Scientist: How does a small helical protein grip a surface where aromatic and aliphatic side chains sit among acidic ones? The target is a Clostridium PemK/MazF family toxin from a type II toxin-antitoxin system.

Its sequence is: MVTKYKDFDVIEDDRSFAWGEIWKVRDALVTLLPTDRVNVPRNIHPCRLIVITQNCEENNNKYFPVIRVAPLASDIKYQQKFDILLKKDIDATGIDKTCMIQMHLEQPMLKKDLFEKVGEVSEDKLYEIIALEADLIGLDLDGQTDNDEE

The starting 91-residue minibinder is: MSERESLKKMKVHVVDALAVYQIGMNRIEKLYRKTGDKAKARAILEGLLKELDELKEKVKKEVTPEDAARAEKVIAWAKEELRRRFERLTA

This is the structural model for those sequences.
Amino acid sequence: MVTKYKDFDVIEDDRSFAWGEIWKVRDALVTLLPTDRVNVPRNIHPCRLIVITQNCEENNNKYFPVIRVAPLASDIKYQQKFDILLKKDIDATGIDKTCMIQMHLEQPMLKKDLFEKVGEVSEDKLYEIIALEADLIGLDLDGQTDNDEE
Amino acid sequence: MSERESLKKMKVHVVDALAVYQIGMNRIEKLYRKTGDKAKARAILEGLLKELDELKEKVKKEVTPEDAARAEKVIAWAKEELRRRFERLTA
């Protein structure tokens, strides 16, 4: 079920949001692909954790109601190329078990829908996010000192 | 040096500049929101600007002049953005 707001003034948000913070959102508002496009429906829980993946001044601009996030998933045995592992109490606060950031599912979210801040990822994990974002746009962080086979 | 080798090195330096900016601005914001200590936040800013200046000199030595110019645009943008965001944060 998708929340509808009366107009744009109602979705203004003067709270503070920062890159790497972990927040709760309603699970129904999160798109999980390809899962949401196959005929085996996923369980929709009351909430899902997301990590804020946006690091710009607009995070704290109340007139800019959209923020980029990536969802957390706990089924770590299916970890794939763009998933970042988060170990409880080592890589993040506010998570109750080891999970992963699904960076390929980075998506826009209304700030209004981030209803509870639970923690933040470590600085080392912020560096991993940067590396994956760079890879997603075609930059190769591993290649500076490697000899290419030719 | 080959165009491919220079491009690879330039890409790494661009990501390094963006990382200095992103991590550094995050540190400034967290410190200032927690403490209100503008002097400490400015000290962090000045260190980051120095890191970016050092990166600028490194990229000039390691890549072609064309690729260096491209990386230097990102470095200049990062420095300007750090200054601007700092001023707005601490105003």

Colleague: The binder's first helix lies along the target's W19, Y127, I130 and L139, and its third helix meets the target's N55, C56 and E57. All structures and binding effects here are model predictions, not experimental findings. Each mutant is compared with the parent, the best design so far.

Scientist: Take Y21R with I23T. Y21 has no lasting contact, while I23 nestles among the target's W19, E123, L126, Y127 and I130. How does affinity compare?

Colleague: It is predicted to be lower. T23 keeps W19 and hydrogen-bonds to Y127 but loses the rest, and R21 makes no contact. Threonine is probably too small and polar here, though the paired edit prevents firm blame.

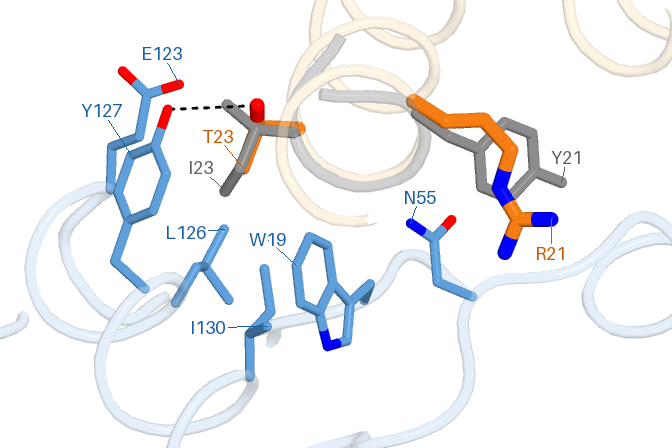
I23T and Y21R beside target W19, N55, E123, L126, Y127 and I130, with old side chains gray, new ones orange and target residues blue. Each close-up shows one of several predicted models, with close polar atoms joined by dashes; the text goes by what most predictions agree on, which may be fewer bonds.

Scientist: R27 forms a salt bridge with the target's E123. Is R27K tighter or looser?

Colleague: Neither, by prediction. Lysine keeps the bridge, suggesting that either positive side chain serves. The parent stays.

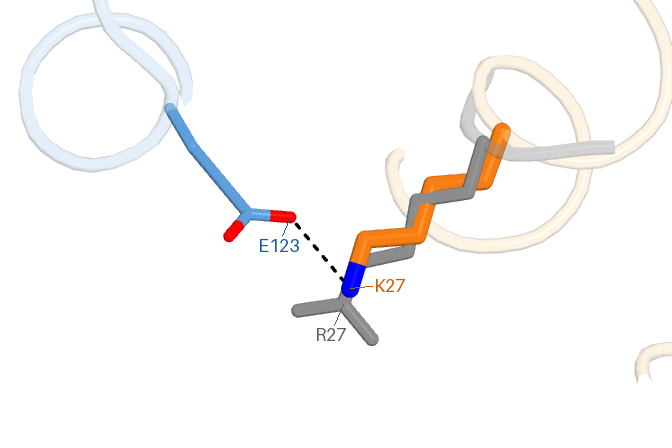
R27K beside target E123.

Scientist: K9, on the first helix, has no regular partner on the target. What does K9I do to the bound state?

Colleague: Its modelled stability is about unchanged. Isoleucine finds no partner either, so the edit is dropped.

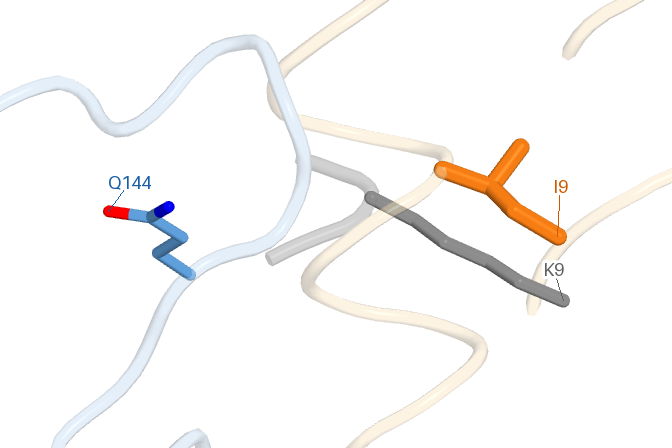
K9I with target Q144.

Scientist: Q22 rests against the target's W19 and I130, and its backbone hydrogen-bonds to N55. What affinity does Q22L give?

Colleague: Higher predicted affinity, making this the new parent. Leucine keeps those contacts and also leans on N55. The binder's N26 gains a hydrogen bond to the target's W19 backbone, and its R85 gains one to N55. A nonpolar side chain probably suits the space between tryptophan and isoleucine better than an amide does.

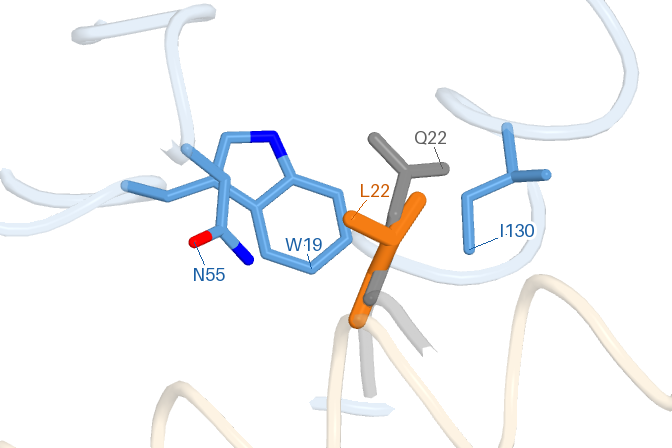
Q22L among target W19, N55 and I130.

Scientist: Now L22I with N26Q, changing that leucine and the asparagine that touches and hydrogen-bonds to the target's W19. Tighter or looser?

Colleague: Looser in the model. Q26 keeps the hydrogen bond, and I22 retains W19 and I130 but loses N55 altogether. The bridge from binder R84 to target E57 also goes. Isoleucine branches nearer the backbone and may fit less well, although N26Q could contribute.

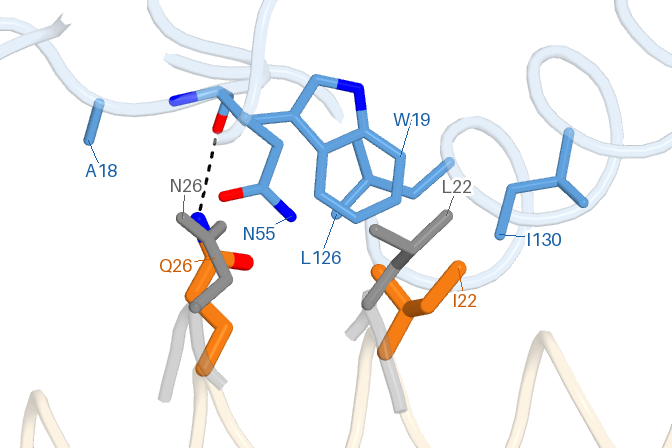
L22I and N26Q with target A18, W19, N55, L126 and I130.

Scientist: Consider R27A with R85E. R27 pairs with the target's E123; R85, on the third helix, hydrogen-bonds to N55 and lies against C56 and E57. How does the bound state respond?

Colleague: It is predicted to be greatly destabilised. A27 only grazes E123, E85 disengages, and binder L22 loses N55. Removing positive charge from both helices likely hurts against this acidic surface, but the edits' shares cannot be separated.

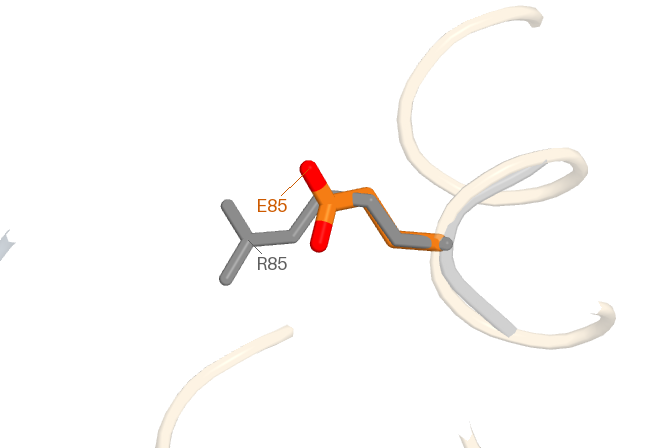
R85E, with the old binder laid onto the new pose and no target residue close enough to draw.

Scientist: R33, further along the first helix, touches the target's N60. How does affinity compare with R33Q?

Colleague: The computed affinity is comparable. Glutamine just brushes the target's S16 and N60, so the arginine's contact seems to add little. The parent stays.

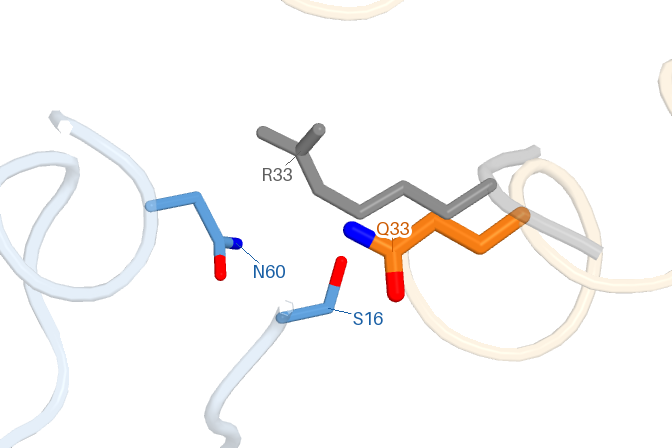
R33Q near target S16 and N60.

Scientist: E5, near the binder's N-terminus, holds nothing on the target. Is E5I tighter or looser?

Colleague: Its expected affinity roughly matches the parent's. Isoleucine skims E149 in the target's tail, an unlikely partner for a hydrocarbon, and is not kept.

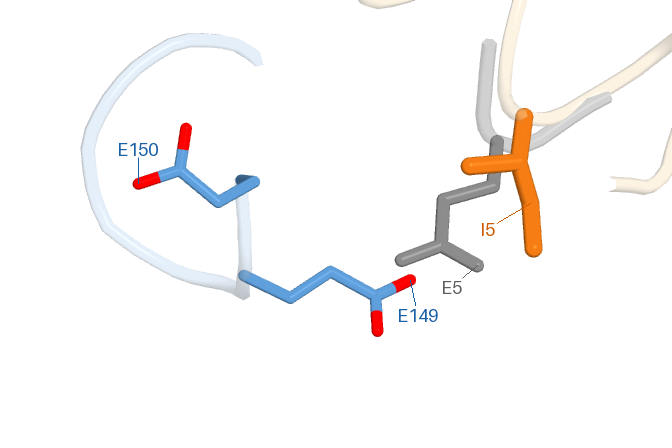
E5I near target E149 and E150.

Scientist: H13, on the first helix, also lacks a persistent contact. How does H13F affect the bound state?

Colleague: The model has it stabilised, and this becomes the parent. Phenylalanine makes no lasting target contact either, so the contacts don't explain the gain.

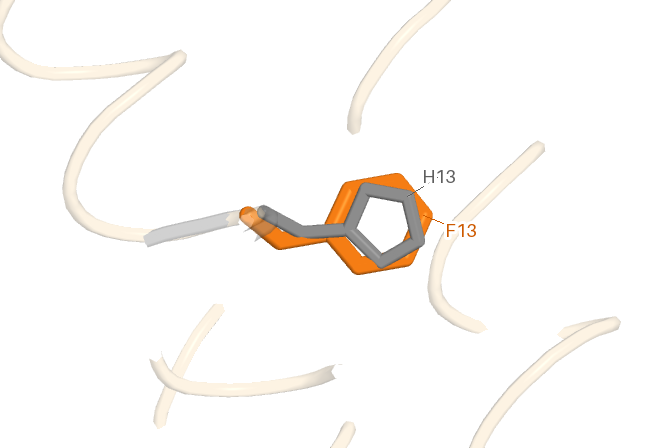
H13F, with no target residue close enough to draw.

Scientist: What about D16A with L48A? D16 hydrogen-bonds to the target's Y127, while L48, on the second helix, is out of contact with the target.

Colleague: Predicted affinity is higher, and both edits carry forward. Neither alanine engages the target. The binder's A19 and I23 gain contact with the target's I130, and its V15 trades Y127 for L139, while N26 loses its hydrogen bond to W19. Removing a charge beside the hydrophobic patch may let the helix settle differently, but neither edit can be credited alone.

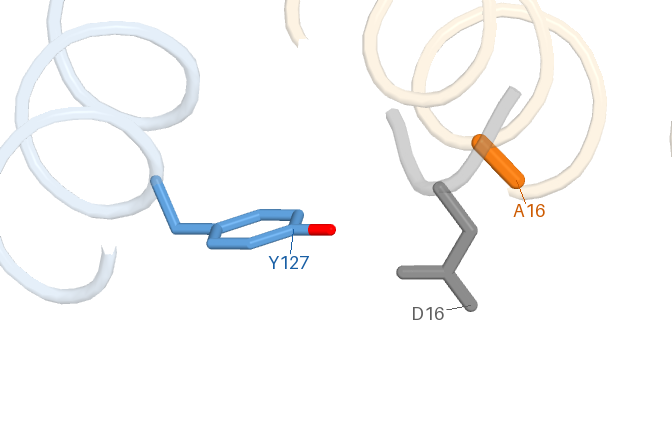
D16A beside target Y127.

Scientist: Take Y21F with L22K. Y21 remains free of the target, and L22 sits against its W19, N55 and I130. Tighter or looser?

Colleague: Far looser by prediction, with no reliable bound arrangement from which to read contacts. Putting a charge in leucine's largely nonpolar niche is the likelier cause, though Y21F is not tested alone.

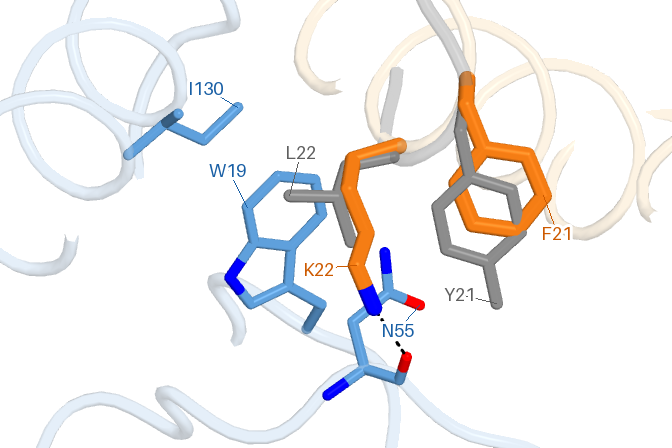
L22K and Y21F with target W19, N55 and I130.

Scientist: K8E with R27E reverses two charges. K8 has no settled partner, and R27 bridges to the target's E123. What happens to the bound state?

Colleague: It is modelled as destabilised. E27 puts a negative charge close to E123, and E8 lightly touches the target's D140, G143 and Q144. Repulsion replacing a salt bridge is a plausible reason, and E8 near an aspartate may add to it.

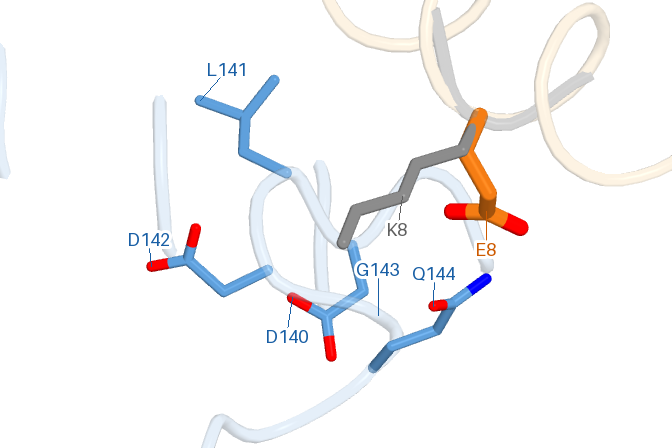
K8E near target D140, L141, D142, G143 and Q144.

Scientist: R84, on the third helix, forms a salt bridge with the target's E57. How does affinity compare with R84Y?

Colleague: It is predicted to be roughly unchanged, so the parent stays. Tyrosine hardly reaches E57, but the binder's R88 gains contact with that glutamate and may compensate.

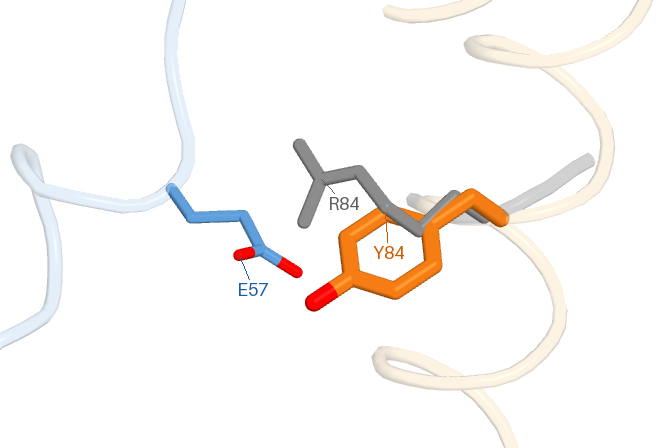
R84Y beside target E57.

Scientist: N26 lies against the target's W19, and R33 against its N60. Is N26D with R33K tighter or looser?

Colleague: Neither in the model, and the edits are not kept. D26 still touches W19, while K33 lets go of N60. D26 sits near the target's E123, and binder E81 comes near target E57, so some nearby like charge seems tolerable, perhaps because R27 and R85 remain.

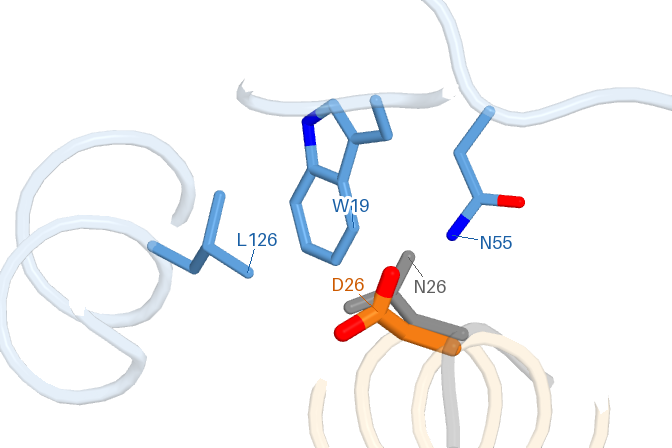
N26D with target W19, N55 and L126.

Scientist: And R27L with R88E? R27 bridges to the target's E123, and R88 to its E57. What becomes of the bound state?

Colleague: It is strongly destabilised in the prediction, and no trustworthy placement of the binder emerges. Leucine cannot pair with E123, and glutamate would likely repel E57, but either edit could dominate.

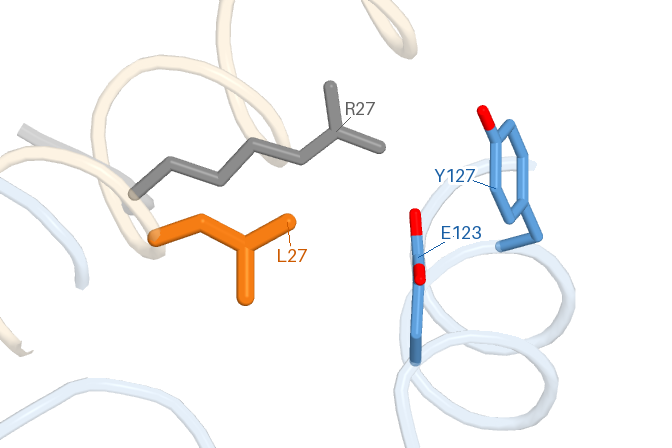
R27L with target E123 and Y127.

Scientist: Which design comes out best overall?

Colleague: The one carrying Q22L, H13F, D16A and L48A. It is predicted to bind far better than the starting design, with a confidently modelled interface.

Its sequence is: MSERESLKKMKVFVVAALAVYLIGMNRIEKLYRKTGDKAKARAILEGALKELDELKEKVKKEVTPEDAARAEKVIAWAKEELRRRFERLTA

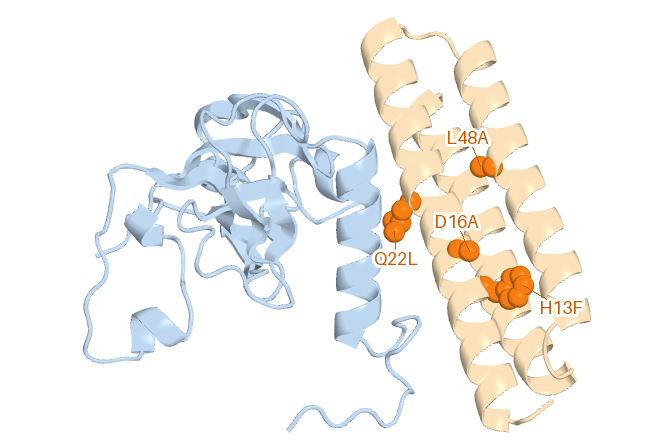
The final complex, with the target pale blue, the binder pale orange and side chains that differ from the start as orange spheres.

Scientist: So what does this target want from a binder?

Colleague: The predictions favor a nonpolar face on the first helix, flanked by positive charge. The binder's L22 and I23 cover the target's W19 and I130, with I23 also reaching L126 and Y127. Binder V15 and A19 extend that face toward the target's A134 and L139. Leucine does best among the residues tried at binder position 22, and a bulky hydrophobe looks preferable at 23. F13, and A16 together with A48, are favored without direct contacts.

Binder position 27 appears to want arginine or lysine for the target's E123, while K30 pairs with target E120. On the third helix, the predictions favor keeping R85 against the target's N55 and C56, and R88 against E57. Binder positions 5, 9, 33 and 84 tolerate the changes tried.

What to avoid is less certain, since it comes from paired edits: lysine or isoleucine at 22, a small polar residue at 23, loss of the positive charge at 27, and acidic residues at 85 or 88.